Student: What is the target, and where does the binder sit?

Tutor: It is an Hpt domain-containing protein from Rhodopseudomonas faecalis. The site is mostly helical, mixing nonpolar and charged side chains. Every structure and binding outcome here is computed, not measured.

Student: The target sequence is: MNESSPRPSTLKSLFTRFLQNTADDDPSVSAAPSVTPPPAVSAAQSTTLAVPRATYDAMADEIGAEAVEEIAKVFVRDTETRLKMFESTALDSARDTIQREAHSLKSAAGTFGLFELADAARELENNAHELDATGYRTLTGRLRSLFDQARTVGAGTDQLILLTTG

The starting minibinder, with 69 residues, is: SRRRRRRFLGNRFDSFYDEYRRRREIARELLAALAAAGDEDDADLERELRELIERFERIIDILEAARRR

Modelled complex:
């Protein structure tokens, strides 16, 4: 009677599809290699997101400043998770997942006006099935650098708004 | 799939809203399947899925509150 329940292999299949559809589920992926200085992206940098002022004004007009600040926190957390997944994932085992997550990063980065990050994500999306391991690591490093650059701003300017992201 | 859903906000955040609603529904489906199976070895995974669902719900709630403006 109870054998109508999903079998363990079916649950693994569902879980695998869930992983392929979200980057948020990465519980323990290691940070970049030891040569990459993760401390350079330490607490001060991780507390803000620099967004072009015109983009911020449009977002605040659309959903309100409070909501922009909360969604920016989500964007930062999601992007960090995606980058960690890209950095720890063997390309050949996950090309479809990488393509899908690059597509999502492209859209999210574009929403926040981080167009260089969005362009690099588009390049990863377009080439996920053709890149070799060296090209993949180079592009993943580029994505990390652009994201960290958006987090590394001393003070706001007339061109940039700093959002507190935690 | 079809265009049954209305544009939620009619702006750039509609894709965020759609994405997190989809993630929430998938996570709910997985949690229900794990709970139905009743395997003790899945308890940590069930907890992680509940935490993910709560995170997704918070994002959805933020966007829904913004719509009411």
């Amino acid at each position: 009677m109870n054998e109508s329940s999903p079998r363990p292999s079916t649950l693994k299949s569902l879980f695998t599809r869930f992983l392929q559809n979200t980057a948020d589920d990465d519980p323990s992926v290691s940070a970049a290699p030891s040569v990459t200085p993760p401390p350079a992206v330490s607490a001060a940098q991780s507390t803000t997101l620099a967004v072009p002022r015109a983009t911020y004004d449009a977002m605040a007009d659309e959903i309100g400043a409070e909501a922009v600040e909360e969604i920016a926190k989500v964007f930062v957390r999601d992007t960090e998770t995606r980058l960690k997944m890209f950095e720890s994932t063997a390309l050949d085992s996950a090309r479809d997942t990488i393509q899908r997550e690059a597509h999502s990063l492209k859209s999210a980065a574009g929403t926040f006006g981080l167009f260089e990050l969005a362009d690099a994500a588009r390049e990863l999306e377009n080439n996920a099935h053709e890149l070799d391991a060296t090209g993949y690591r180079t592009l993943t490093g580029r994505l990390r650098s652009l994201f960290d650059q958006a987090r590394t701003v001393g003070a706001g300017t007339d061109q940039l708004i700093l959002l507190t992201t935690g | 799939s079809r265009r049954r859903r209305r544009r939620f906000l009619g702006n750039r955040f509609d894709s965020f809203y759609d994405e997190y609603r989809r993630r929430r529904e998938i996570a709910r489906e997985l949690l229900a399947a794990l709970a139905a199976a009743g395997d003790e070895d899945d308890a940590d995974l069930e907890r992680e899925l509940r935490e993910l669902i709560e995170r997704f719900e918070r994002i959805i709630d933020i966007l829904e509150a913004a719509r009411r403006r």

How do they meet?

Tutor: The binder's second and third helices lie against target L11, F15, F18, I63, I71 and V74, while its loop residue R12 pairs with target E62. This design is our first reference, the best so far, on which each variant is built. Swaps always name binder residues.

Student: Does the Y20H, L45D, I59V variant outperform the reference at binding?

Tutor: Yes, it is predicted to, and becomes the reference. In the third helix, V59 reaches target I71 as well as V74, while D45 gives up leucine's contact with target F15. In the second, H20 only grazes target V74 and D78, where tyrosine packed and hydrogen-bonded. With so much lost, the contacts don't readily explain the gain.

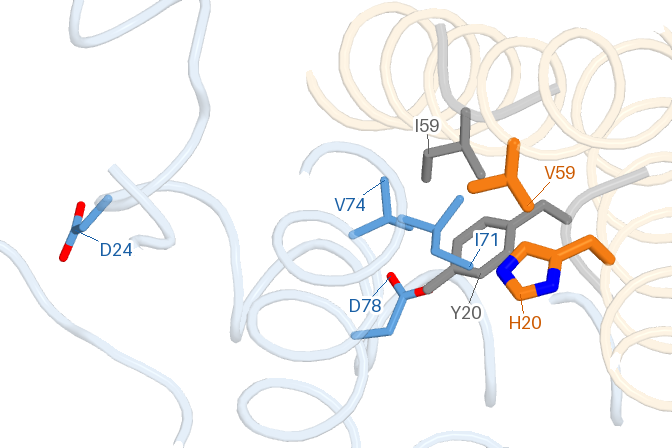
I59V and Y20H near target I71, V74 and D78, with old side chains gray, new ones orange and target residues blue. Throughout, dashed lines are the polar contacts of just the one model drawn; the text goes by what most predictions agree on, which may be fewer bonds.

Student: How do E19A, A27G and E48R alter recognition of the target?

Tutor: Predicted recognition worsens sharply, with no reliable binding mode. Alanine cannot keep E19's hydrogen bond to target S104, and glycine removes the methyl group resting on target F15, perhaps also loosening the second helix. E48 only brushed target Q20.

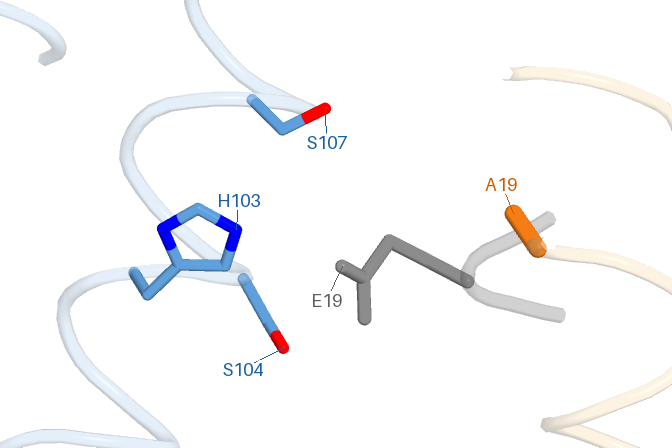
E19A overlaid on the reference pose, near target H103, S104 and S107.

Student: Do A27G and I62R reduce the binder's affinity?

Tutor: Yes, predicted affinity drops steeply, and the binder's placement is uncertain. I62, in the third helix, lay against target A67, E70 and I71, and arginine puts a charge there. But A27G is present again, so we can't single out the arginine.

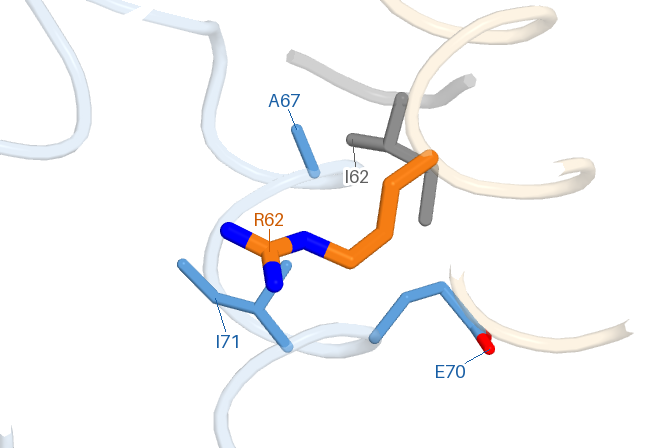
I62R overlaid on the reference pose, near target A67, E70 and I71.

Student: Does binding rise after F13Y and L63M?

Tutor: No, predicted binding falls a long way, leaving no trustworthy pose. F13 nestled among target M59, I63, I71 and T111, and binder L63 touched target I63. An added hydroxyl or a longer, more flexible chain might disturb that cluster; this pair can't tell us which.

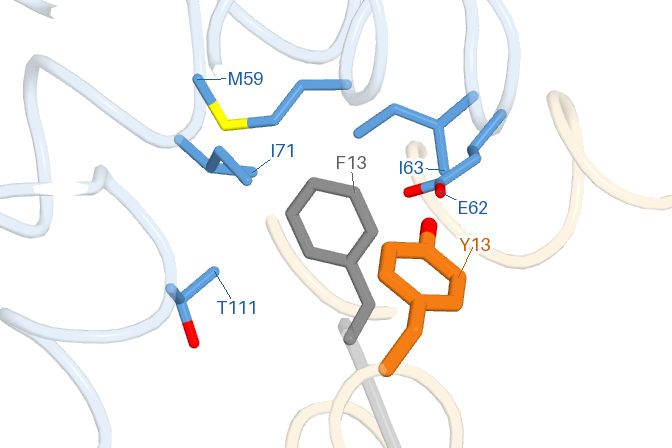
F13Y overlaid on the reference pose, near target M59, I63, I71 and T111.

Student: Rate I26E, E48R and I62R: helpful, harmful or neutral?

Tutor: Helpful in the prediction, so all are carried forward. R48 reaches an acidic target loop, forming a salt bridge with D24 and a hydrogen bond to the D26 backbone. R62 trades packing for a salt bridge with target E70. The pose shifts, and binder E26 touches target F18 where isoleucine touched F15. Both arginines previously fared badly alongside A27G, which casts suspicion on the glycine.

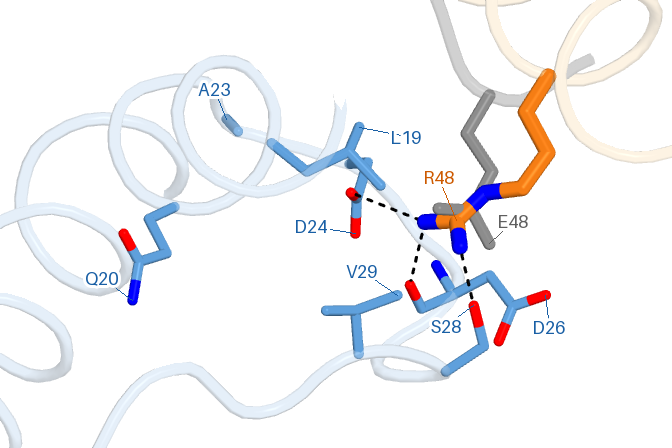
E48R near target Q20, D24 and D26.

Student: Suppose E26L, D45H and L52E were present. Would this be a poorer binder?

Tutor: No, it is predicted to be about as good, and the reference stays. L26 still touches target F18. H45 meets target L19 but loses the aspartate's salt bridge to target K12, while E52 keeps contact with target T22 and pairs with R77. Gains and losses may cancel.

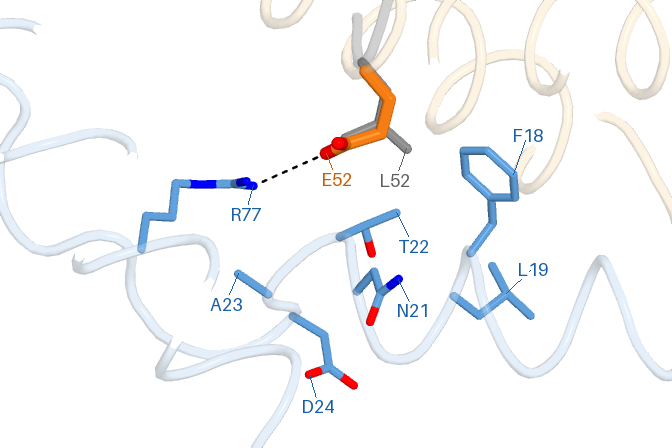
L52E near target T22, D24 and R77.

Student: Does the S15N, F16Y, L34R variant beat the reference?

Tutor: No, it underperforms in the prediction. The pose shifts, and Y16 keeps target I71 but exchanges V74 and F75 for A108 and F112. R34 loses leucine's contact with target L11, a poor partner for a charge. N15, like serine, only skims target S107. Disturbed nonpolar packing is a plausible cause.

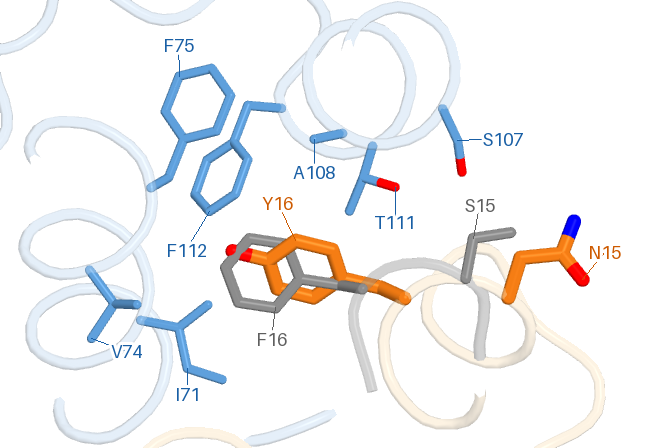
F16Y and S15N near target I71, V74, F75 and S107.

Student: What do A33R, L34G and R48I do to recognition?

Tutor: Modelled recognition becomes much worse, and the binder moves. A33 and L34, late in the second helix, both covered target L11, and neither replacement does. Isoleucine at 48 cannot make arginine's polar bonds to target D24 and D26. Separate footholds vanish together, so the blame may be shared.

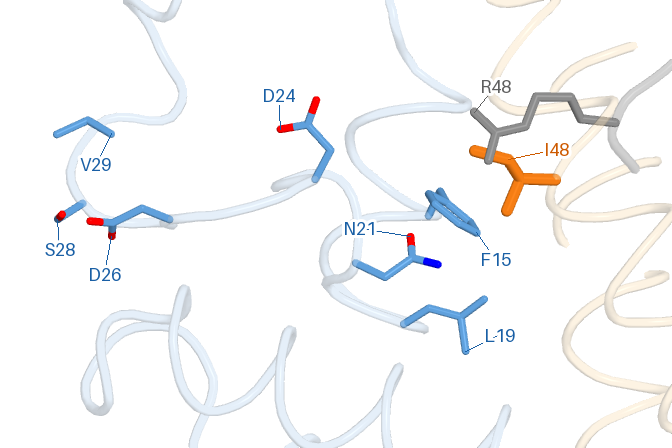
R48I near target D24 and D26.

Student: Do R12K, L49I and R69P lower affinity?

Tutor: Yes, expected affinity is far lower, with no dependable pose. R12 touched target M59 and hydrogen-bonded to T111; lysine keeps the charge but lacks arginine's broad bonding group. L49 rested on target F15 and F18, where a differently branched chain may fit less well. R69, at the binder's tip, had no lasting contact.

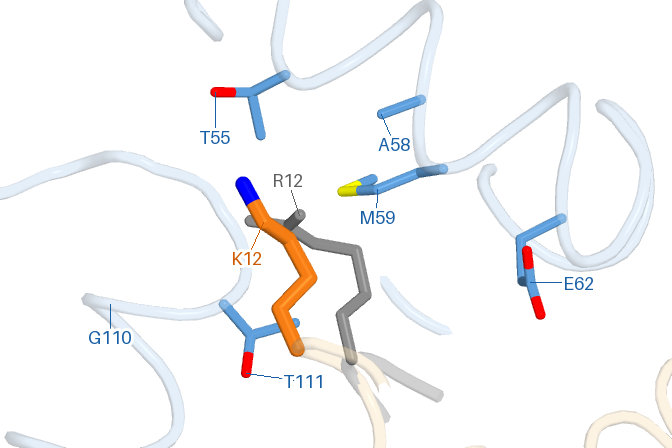
R12K near target M59, E62 and T111.

Student: Does binding increase with L30M, R48Q and L52I?

Tutor: No, it is computed to fall heavily. M30 adds target F15 to its contacts, and I52 exchanges target D24 for F18, but binder E26 loses F18. Neutral Q48 abandons target D24 and D26. As with isoleucine, losing the positive charge beside that loop is a likely contributor.

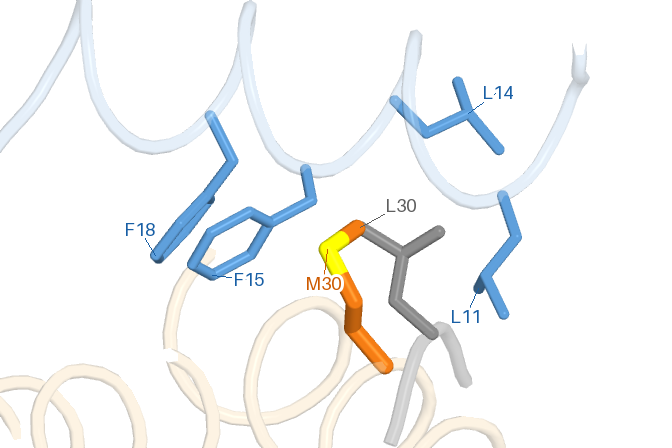
L30M near target L11, L14, F15 and F18.

Student: Do E19Y, D42G and R55N help, hurt or change nothing?

Tutor: They hurt predicted binding badly, and no convincing complex emerges. E19 paired with target R82 and hydrogen-bonded to S104, while D42 paired with target K12; neither replacement is charged. R55 bonded to the backbone of target A23, which the shorter asparagine may not reach.

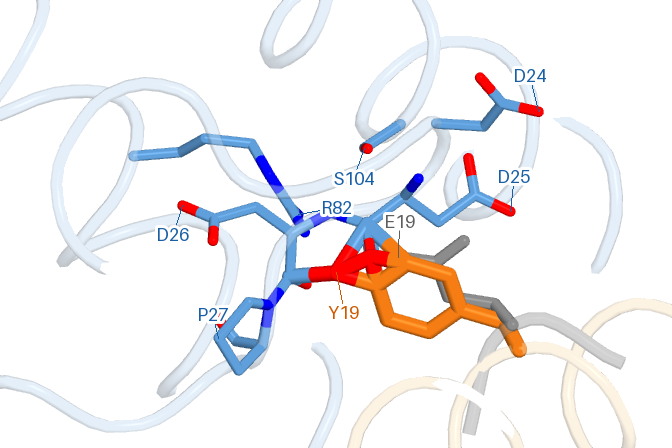
E19Y near target R82 and S104.

Student: With F16D, L52P and R55N, would the binder be poorer?

Tutor: Yes, far poorer by prediction, with its position unresolved. Aspartate puts a charge where F16 sat against target I71, V74 and F75. Proline replaces a leucine touching target T22 and D24 and probably distorts the third helix. Either could suffice, so we learn little about R55N.

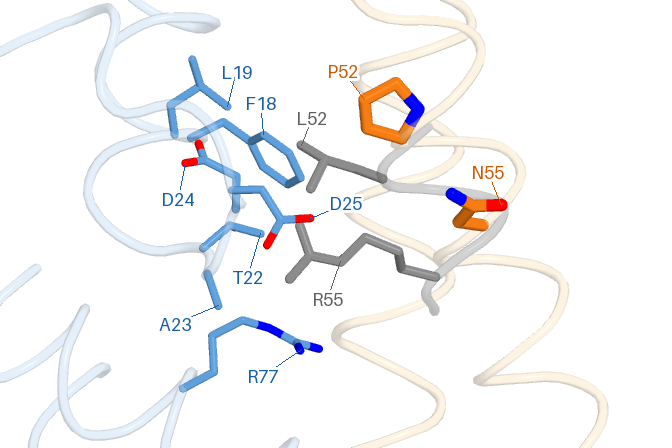
R55N and L52P overlaid on the reference pose, near target T22, A23, D24 and R77.

Student: Does the D42L, R55K variant outperform the reference?

Tutor: Yes, it is predicted to bind better and takes over as reference. L42 exchanges a salt bridge with target K12 for packing against P8, L11 and K12. K55 leaves target R77, whose charge matched the arginine's, and pairs with E70, though positive K73 is nearby. Either the packing or the new pairing could account for the gain.

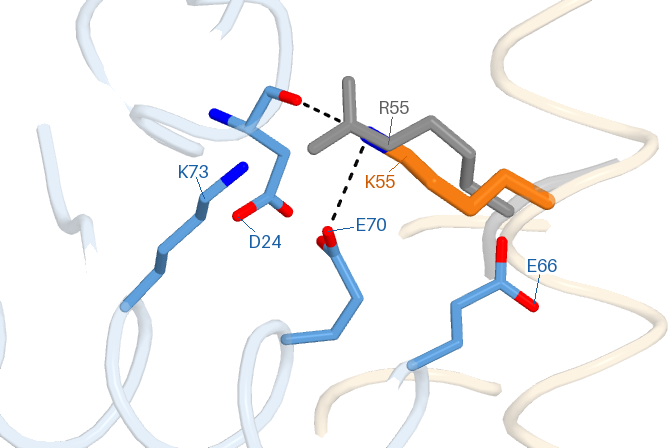
R55K near target E66, E70 and K73, with the old binder overlaid on the new pose.

Student: How do R23Y, A33S and L34K change recognition?

Tutor: Predicted recognition deteriorates greatly, and no pose is credible. In the second helix, R23 hydrogen-bonded to the backbone of target T22, a reach that rigid tyrosine may not copy. A33 only grazed target L11, but L34 packed against it. Every variant replacing that leucine has lost ground, though always with other swaps.

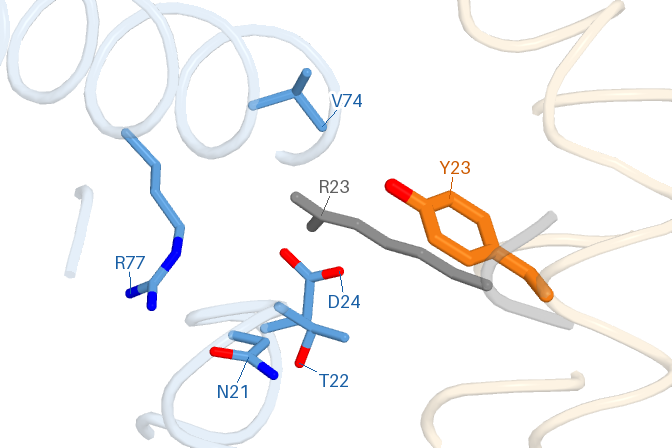
R23Y overlaid on the reference pose, near target T22, D24 and R77.

Student: Do L42I and R58Q weaken affinity?

Tutor: Yes, computed affinity drops a great deal. I42 loses leucine's hold on target P8, L11 and K12, suggesting that shape matters even between isomers. Q58 loses the salt bridge to target E66, and binder K55 also loses its bridge to E70.

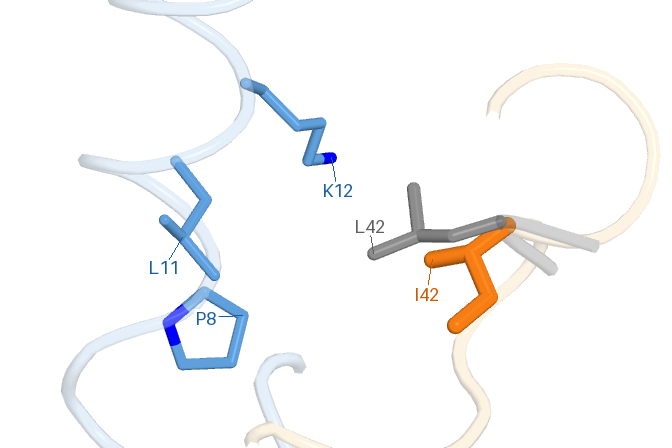
L42I near target P8, L11 and K12.

Student: Does binding go up after R12Y, R23S and A66K?

Tutor: No, modelled binding falls drastically, without a settled pose. Tyrosine cannot make R12's salt bridge to target E62, and serine is probably too short to replace R23 at target T22. Lysine adds bulk where A66 sat against target E62, which may cause crowding despite the opposite charges.

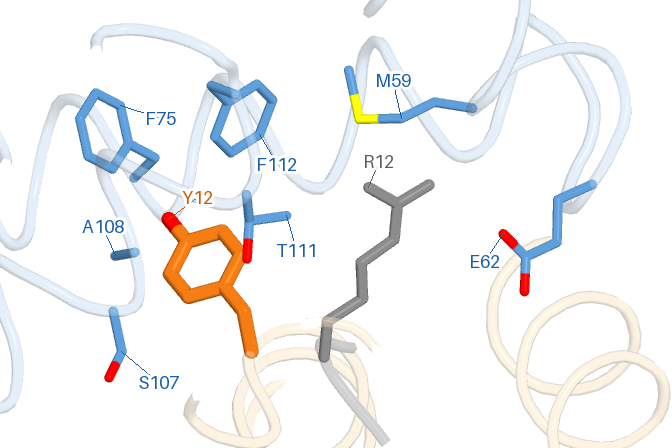
R12Y overlaid on the reference pose, near target M59, E62 and T111.

Student: How would you rate F13Y, S15Q and E46I?

Tutor: They help predicted binding and enter the reference. Y13 keeps contact with target I63, I71 and T111 and adds a hydrogen bond to E62. Q15 bonds to target R82 and the S104 backbone, where serine had no stable contact. Position 46 has no steady partner before or after, and binder L42 slips off target P8 and L11. The earlier setback with F13Y may therefore reflect L63M or the different surrounding sequence.

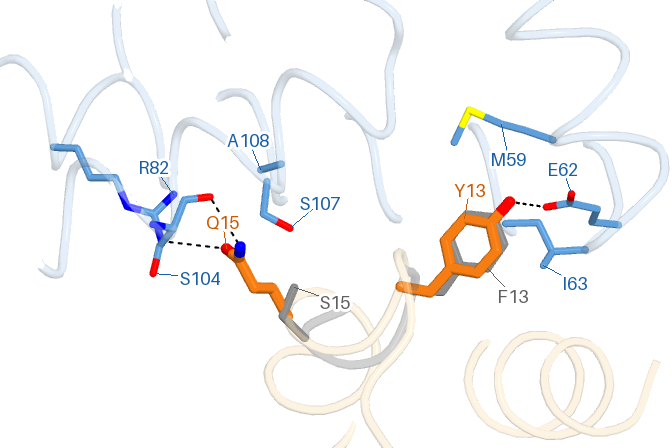
F13Y and S15Q near target E62, I63, R82 and S104.

Student: Suppose A27G and K55R were present. Would binding suffer?

Tutor: Yes, the prediction is for a poorer binder. G27 scarcely reaches target F18, which alanine packed against. R55 keeps the salt bridge to target E70 but loses lysine's bridge to D24 and contact with E66. Every variant containing A27G has done worse, although none tests it alone.

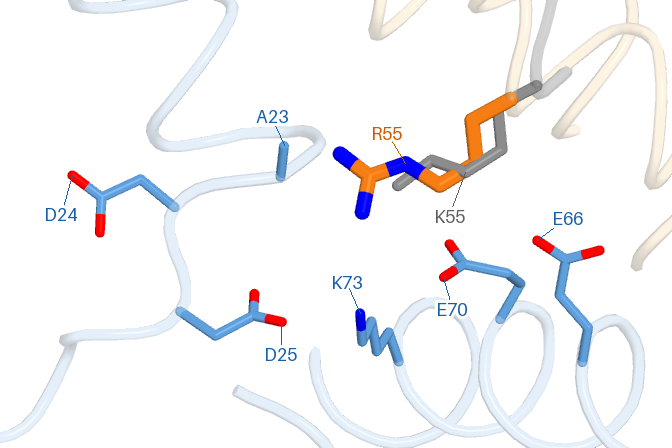
K55R near target D24, E66, E70 and K73.

Student: Which design is best overall?

Tutor: The reference that gained F13Y, S15Q and E46I. It also carries Y20H, L45D, I59V, I26E, E48R, I62R, D42L and R55K, and is predicted to bind far better than the start, with a confident interface.

Its sequence is: SRRRRRRFLGNRYDQFYDEHRRRREEARELLAALAAAGDEDLADDIRRLRELIEKFERVIDRLEAARRR

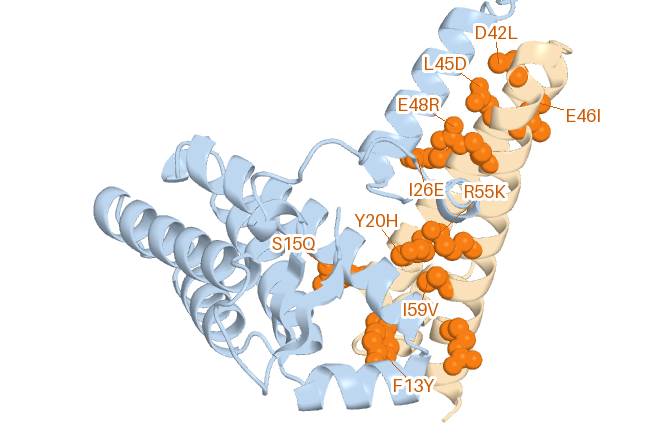
The final complex, with the target pale blue, the binder pale orange and side chains that differ from the start as orange spheres.

Student: What does this target want from a binder?

Tutor: The predictions favor nonpolar packing with well-placed polar partners around it. Aromatic binder residues Y13 and F16 cover the surface around target I63, I71, V74 and T111. Binder A27, L30, L34 and L49 cover the stretch bearing target L11, L14, F15 and F18, with leucine favored at binder position 42.

For polar contacts, they favor binder R12 at target E62 and T111, binder Q15 at target R82 and S104, and binder R23 at target T22. Positive binder residues R48, K55 and R58 meet target D24, D26, E66 and E70, while binder D45 pairs with target K12.

They disfavor glycine at binder position 27, proline within a helix, charge at 16 or 34, and removing the arginines at 12, 23, 48 or 58. Since swaps always came in groups, each of these preferences remains an inference.